Scientist: The target is a YbgC/FadM family acyl-CoA thioesterase from Cellvibrionales.

Target sequence: MNDFDMKARVYIEDTDAGGIVYYANYLRFMERARTEFFRRLGYLKPALFNGFQFVVRDVSVRYLKPAFLDDELSISVALIGVSRFAFEMSQEIHRFDERLVIGFVKSVCVEEKNKRLTKMPNKLFELLQSHTIQ

Starting nanobody: EVQLVESGGGLVQPGGSLRLSCAASGFTVSSYLMSWVRQAPGKGLEWIGRIIYNGRTYYNPSLQSLVTISRDNSKNTLYLQMNSLRAEDTATYYCARGSYGHPHEPDYWGQGTTVTVSS

Predicted starting complex, target first:
Amino acid sequence: MNDFDMKARVYIEDTDAGGIVYYANYLRFMERARTEFFRRLGYLKPALFNGFQFVVRDVSVRYLKPAFLDDELSISVALIGVSRFAFEMSQEIHRFDERLVIGFVKSVCVEEKNKRLTKMPNKLFELLQSHTIQ
Amino acid sequence: EVQLVESGGGLVQPGGSLRLSCAASGFTVSSYLMSWVRQAPGKGLEWIGRIIYNGRTYYNPSLQSLVTISRDNSKNTLYLQMNSLRAEDTATYYCARGSYGHPHEPDYWGQGTTVTVSS
Repeated sequence: MNDFDMKARVYIEDTDAGGIVYYANYLRFMERARTEFFRRLGYLKPALFNGFQFVVRDVSVRYLKPAFLDDELSISVALIGVSRFAFEMSQEIHRFDERLVIGFVKSVCVEEKNKRLTKMPNKLFELLQSHTIQ
Repeated sequence: EVQLVESGGGLVQPGGSLRLSCAASGFTVSSYLMSWVRQAPGKGLEWIGRIIYNGRTYYNPSLQSLVTISRDNSKNTLYLQMNSLRAEDTATYYCARGSYGHPHEPDYWGQGTTVTVSS
């Protein structure tokens, strides 16, 4: 998989009183894109909750330009690192060719019931390794 | 206009060390995923590693003990430190800029700098 982007429209619920996207809501766009990345790999929501889940441990974000009401955004996902316990992704948010936000996310695999760190299933780990960019 | 200019290549003895530079202009190097790639004579491209905007680095597992990528934001310059060089490290070394949202394909490349490891 060489490309992965999710499209999203900015609705009024995403904006603050000044008509721009509230800075924290970019994290929600990023999360949706990661969910759709896994969906394309065959991991629907039920499969992600079959005894384990991913929780975010680290996020870093640089806000370059604001998004506005009614903008169409493209949210990218690039898998840049994988271990048995975690994955790391680079994500960007664009309006057409204009880059608005750059981000990094590290998520760790935990047991659903007790939230203890656990190894992700072997098939998933191998699949993610094969989709990690160089 | 975006430019990437590699330098620091040359002849080095086996076991030696060399630091390559990639001077960037027309963009801020810390705002992009930046990569080093090499091509040995008659071979395909081999990815060495990359550095992302927050300074994290990622390496080709086969090379990670031999190389270090760093960046000097004040000089807008990317570096590749190479140690314990061998004849198989003879190659042309390129820096490359990851495209917006599509880091799997660089949008700009330097012209390359040649490293020859020979006794």

All structures and outcomes here are computed predictions about the binding interface, not measurements.

Numbering each chain sequentially, does p.Ile52Leu in CDR2 hurt the nanobody's binding?

Colleague: Yes, it is predicted to hurt. Ile52 rests against target Phe104, and with leucine the binder cannot be placed with confidence. The two side chains are similar in size and hydrophobicity, so shape may matter here. The starting design remains the incumbent, our best so far.

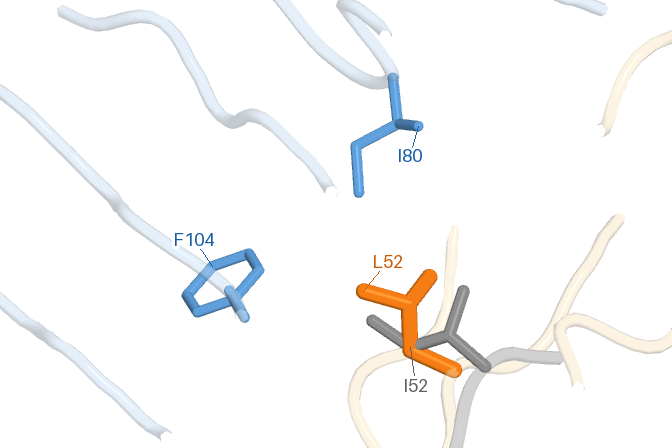
The p.Ile52Leu site, with the old side chain gray, the new one orange, and target Ile80 and Phe104 blue. Throughout, dashed lines are the polar contacts of just the one model drawn; a bond that most other predictions lack is treated as absent in the text.

Scientist: Is p.Tyr58Met, also in CDR2, a stronger or weaker binder than the incumbent?

Colleague: A weaker one, as modelled. Tyr58 lies against target Ile80 and hydrogen-bonds to target Glu88. Methionine is hydrophobic but has neither ring nor hydroxyl. That may explain the loss, though the mutant's pose is too uncertain to show it.

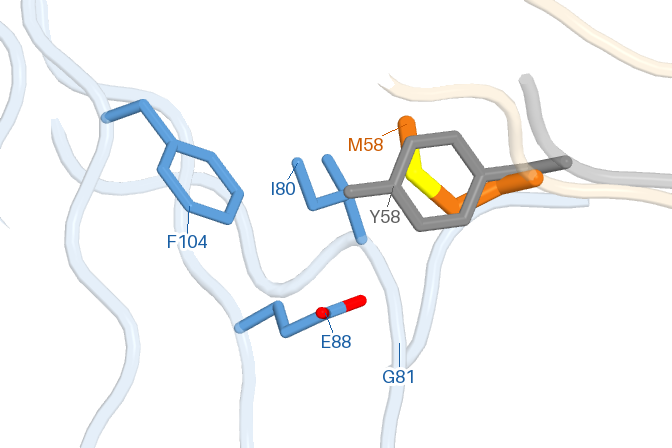
The p.Tyr58Met site with target Ile80, Gly81, Glu88 and Phe104.

Scientist: What is the predicted effect of p.Asn54His in the same loop?

Colleague: Decline. Asn54 hydrogen-bonds to Ser60 on a target strand. The larger histidine ring may not fit where the amide does, but there is no reliable pose to confirm that.

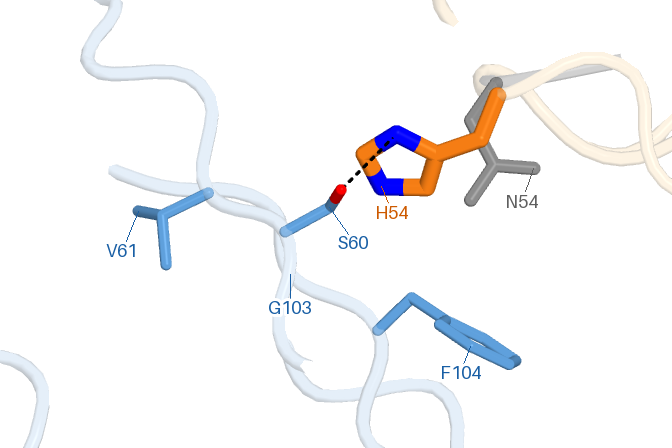
The p.Asn54His site with target Ser60, Val61, Gly103 and Phe104.

Scientist: Does p.Ile52Phe hurt binding?

Colleague: Yes, predicted binding suffers. A ring could in principle stack on target Phe104, isoleucine's partner, yet no convincing complex emerges. Together with leucine, this suggests that hydrophobicity alone is not enough.

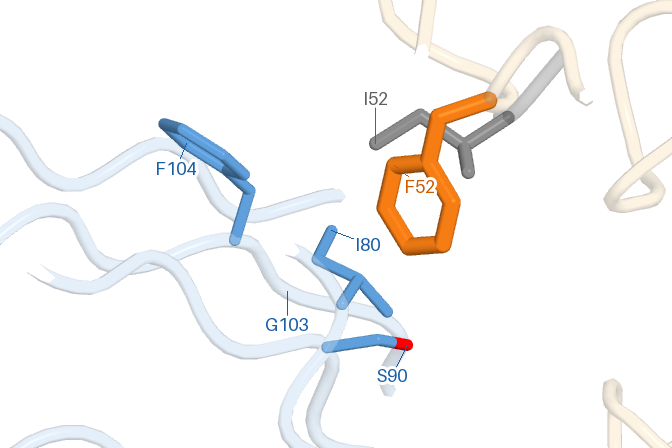
The p.Ile52Phe site with target Ile80, Ser90, Gly103 and Phe104.

Scientist: In CDR3, does p.Gly101Phe make a stronger binder or a weaker one?

Colleague: A weaker one, by prediction. The backbone of Gly101 hydrogen-bonds to target Glu92. Phenylalanine adds bulk and restricts the backbone, which might disturb the loop, but its placement is uncertain.

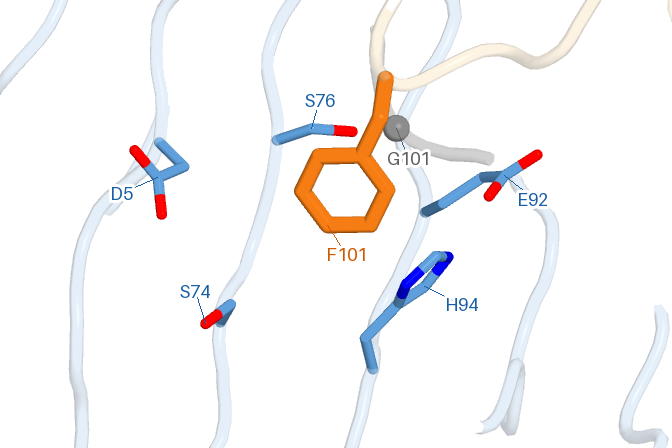
The p.Gly101Phe site with target Asp5, Ser74, Ser76, Glu92 and His94.

Scientist: Give me a verdict on the computed effect of p.Gly101Thr.

Colleague: Decline. Again the pose is unreliable, so the fate of the bond to target Glu92 is unknown. Threonine is much smaller than phenylalanine, so size alone seems an unlikely explanation.

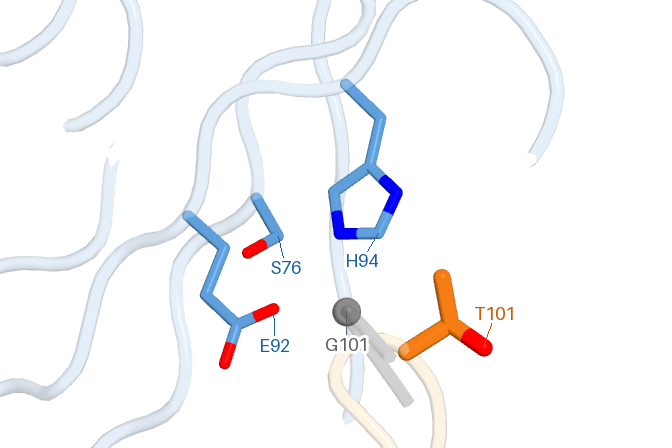
The p.Gly101Thr site with target Ser76, Glu92 and His94.

Scientist: Back in CDR2, does p.Tyr58Asn harm binding?

Colleague: Yes, it is expected to, and no trustworthy pose results. Asparagine can hydrogen-bond, but is probably too short to both cover target Ile80 and reach target Glu88. Given the methionine result, this position may need both of tyrosine's abilities.

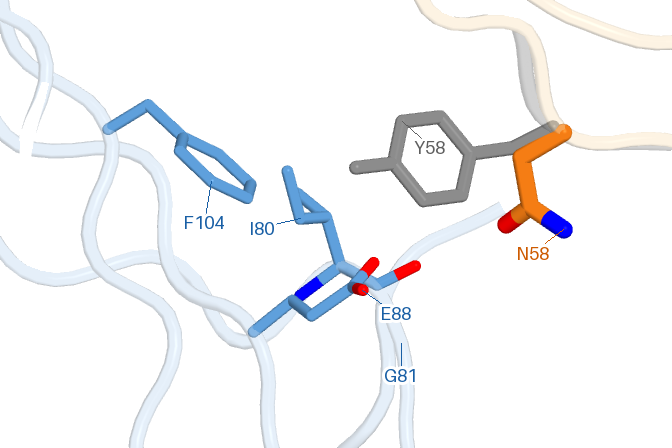
The p.Tyr58Asn mutant laid onto the earlier design's pose, with target Ile80, Gly81, Glu88 and Phe104.

Scientist: Which describes p.Gly101Lys in CDR3: stronger than the incumbent, or weaker?

Colleague: Stronger, in the prediction, and it becomes the incumbent. Glycine's backbone bond to target Glu92 disappears, and lysine only grazes target Asp3, so the contacts do not explain the gain. A positive charge, which phenylalanine and threonine lack, may suit this acidic neighbourhood.

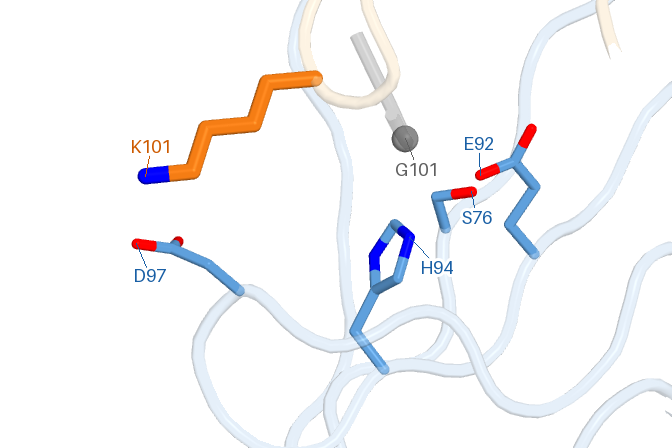
The p.Gly101Lys site with target Ser76, Glu92, His94 and Asp97.

Scientist: With Lys101 in place, what verdict describes the predicted binding change from nearby p.Pro103Leu?

Colleague: None. Leucine keeps proline's contact with target Ile133, adds packing against target Ala78, and makes a backbone hydrogen bond to target Asp3. Meanwhile, binder Tyr53 loses a hydrogen bond to target Ser60. The changes may roughly cancel, and Pro103 stays.

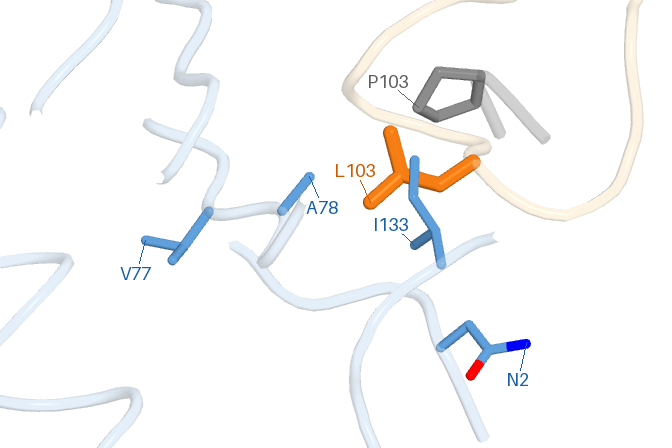
The p.Pro103Leu site with target Asn2, Val77, Ala78 and Ile133.

Scientist: Does p.Tyr100His in CDR3 hurt binding?

Colleague: Yes, modelled binding weakens. Tyr100 lies against target His94 and Asp97 and hydrogen-bonds to the latter, whereas histidine meets target Arg99 instead. Binder Tyr53 gains a bond to the backbone of target Ile102, but binder Pro103 loses its packing against target Ile133. The smaller ring may support the loop less well.

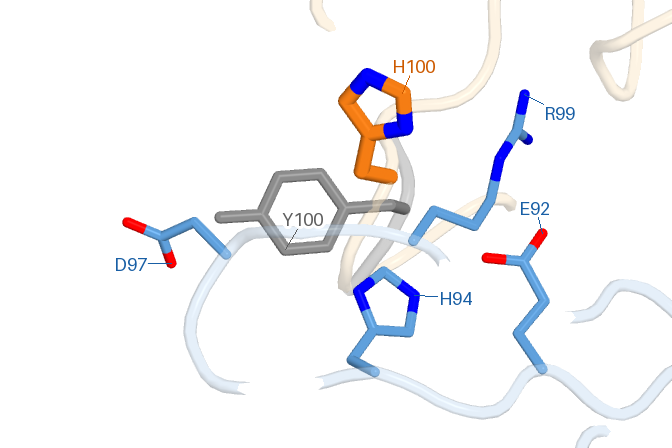
The p.Tyr100His site with target Glu92, His94, Asp97 and Arg99.

Scientist: Is p.His104Val, further along CDR3, stronger or weaker than the incumbent?

Colleague: Weaker, as computed. Valine touches target Ile133 as histidine does, but binder Arg50 no longer packs against that residue, and binder Tyr53 loses a hydrogen bond to target Ser60. The cost may therefore arise away from the mutation.

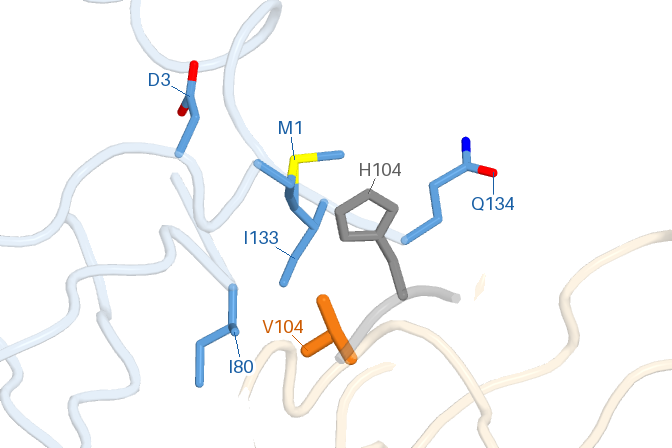
The p.His104Val site with target Met1, Asp3, Ile80, Ile133 and Gln134.

Scientist: Sum up the predicted effect of p.Ser30Asn, in CDR1.

Colleague: Improvement. Asn30 joins Lys101 in the incumbent. Serine and asparagine make the same backbone hydrogen bond to target Arg62, so the difference seems to lie elsewhere. Binder Tyr100 leaves target His94, settles against target Ser90 and Ile102, and bonds through its backbone to target Glu92. Binder Arg50 loses its bond to the backbone of target Ile133. The reseating of CDR3 may supply the gain, though how Asn30 prompts it is unclear.

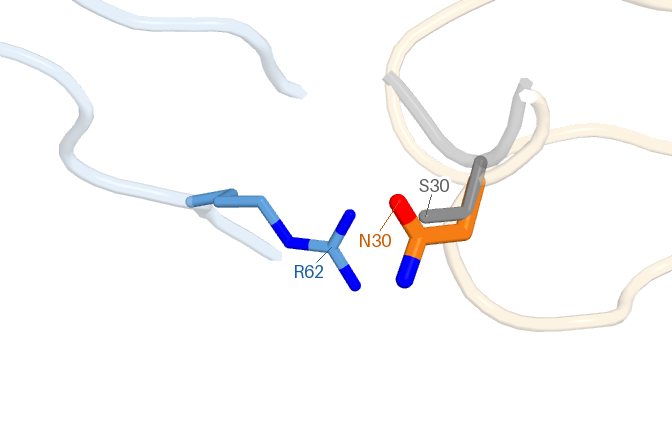
The p.Ser30Asn site with target Arg62.

Scientist: Does p.His104Tyr hurt this incumbent's binding?

Colleague: Yes, according to the prediction. His104 now hydrogen-bonds to the backbone of target Leu79 and nestles against the target's tail at Thr132, Ile133 and Gln134. Tyrosine keeps only Ile133 of these partners and adds target Ala78. Since valine also does worse, histidine's compact polar ring may be the better fit.

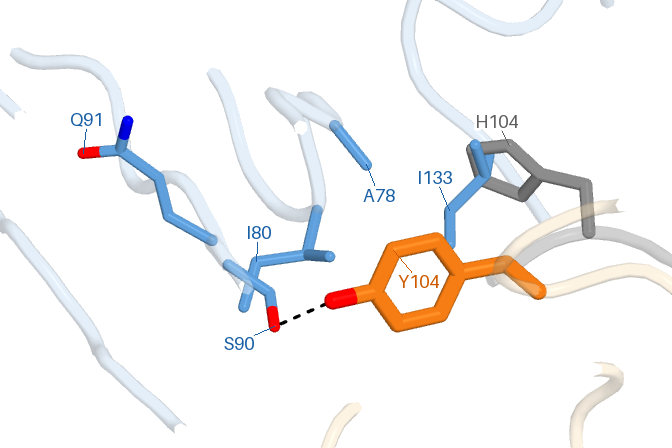
The p.His104Tyr site, with the old binder laid onto the new pose and target Ala78, Ile80, Ser90, Gln91 and Ile133 drawn.

Scientist: Does p.Tyr53Phe in CDR2 give a stronger binder or a weaker one?

Colleague: A far stronger one, as predicted, and it takes over as incumbent. Tyr53 hydrogen-bonds to target Ser60 and to the target backbone at Ser60, Val61 and Phe104. Phenylalanine gives up these bonds but covers the same strand residues, Ser60 to Arg62 and Ile102 to Phe104. Burying a hydroxyl means stripping water from it, and perhaps those bonds do not repay that cost.

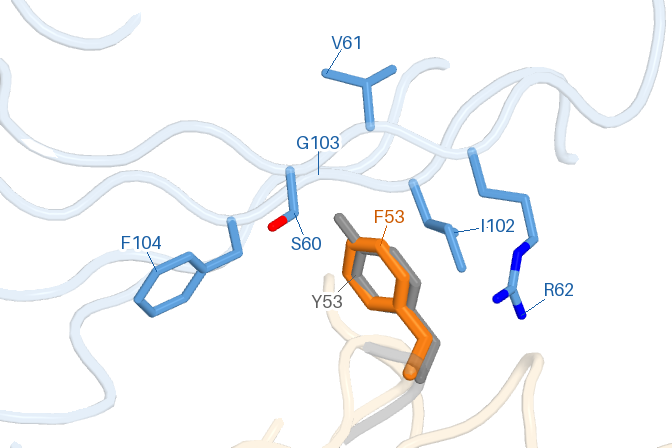
The p.Tyr53Phe site with target Ser60, Val61, Arg62, Ile102, Gly103 and Phe104.

Scientist: On this background, what verdict fits the computed effect of p.Tyr100His?

Colleague: Decline. Tyr100 now packs against target Ser90, Glu92 and Ile102, with backbone hydrogen bonds to the first two. Histidine trades all this for contact with target His94. Binder Lys101 also loses its packing against target Ser76 and Glu92, as does binder Pro103 against target Ile80. New contacts from binder Ser31 to target Arg62 and binder Arg50 to target Gln134 apparently cannot compensate.

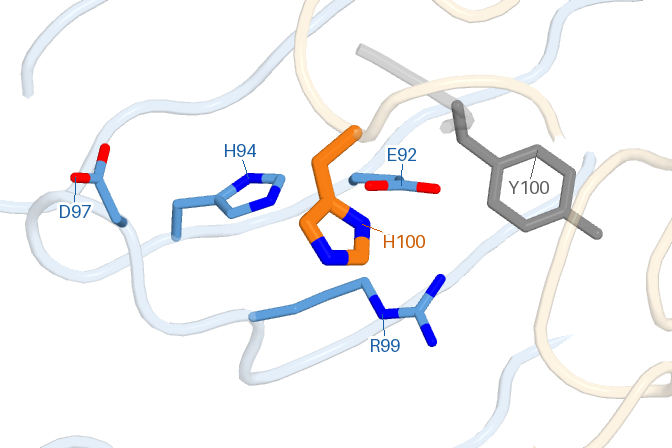
The p.Tyr100His site, with the old binder laid onto the new pose and target Glu92, His94, Asp97 and Arg99 drawn.

Scientist: Does p.Ile52Tyr in CDR2 hurt binding?

Colleague: Yes, and the predicted loss is large. Tyrosine meets target Ile80 and Ser90 in place of Phe104. Binder Tyr100 loses its packing against target Ser90 and its backbone bonds to Ser90 and Glu92, and touches target Asp97 instead. Binder Arg50 gains a bond to the backbone of target Gln134. The new ring plausibly crowds CDR3 out of position, and Ile52 stays.

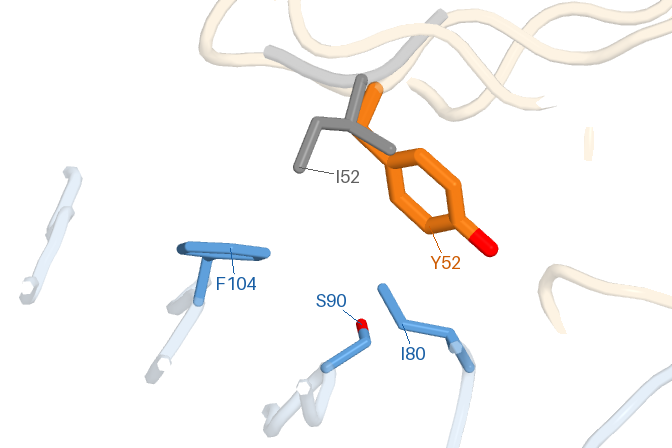
The p.Ile52Tyr site with target Ile80, Ser90 and Phe104.

Scientist: Which design is best overall?

Colleague: The one carrying p.Ser30Asn/p.Tyr53Phe/p.Gly101Lys. It is predicted to bind far better than the start, with a confidently modelled interface.

Its sequence: EVQLVESGGGLVQPGGSLRLSCAASGFTVNSYLMSWVRQAPGKGLEWIGRIIFNGRTYYNPSLQSLVTISRDNSKNTLYLQMNSLRAEDTATYYCARGSYKHPHEPDYWGQGTTVTVSS

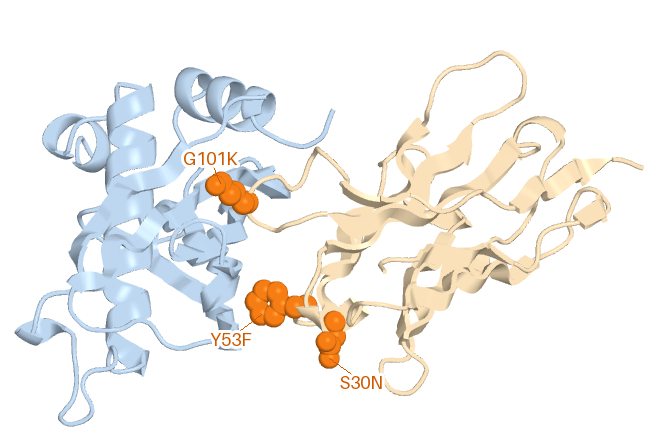
The whole final complex, with the target pale blue, the binder pale orange, and the side chains of p.Ser30Asn/p.Tyr53Phe/p.Gly101Lys as orange spheres.

Scientist: What does this target want from a binder?

Colleague: The predictions favor a CDR2 that fits closely against the target's strands. That means a ring without a hydroxyl at binder position 53, and isoleucine at 52 against target Phe104. Around them, binder Asn54 bonds to target Ser60, binder Arg56 forms a salt bridge with target Glu88, and binder Tyr58 engages both Glu88 and target Ile80. In CDR1, asparagine is favored over serine at 30, although its bond to target Arg62 uses the backbone.

In CDR3, they favor tyrosine at 100 against target Ser90, Glu92 and Ile102, lysine at 101, which ends up against target Ser76 and Glu92, and histidine at 104 between target Leu79 and the tail. Position 103 accepts proline or leucine.

They disfavor leucine or aromatic rings at binder position 52, histidine at 54 or 100, methionine or asparagine at 58, phenylalanine or threonine at 101, and valine or tyrosine at 104. More broadly, they favor keeping both loops well seated over collecting hydrogen bonds.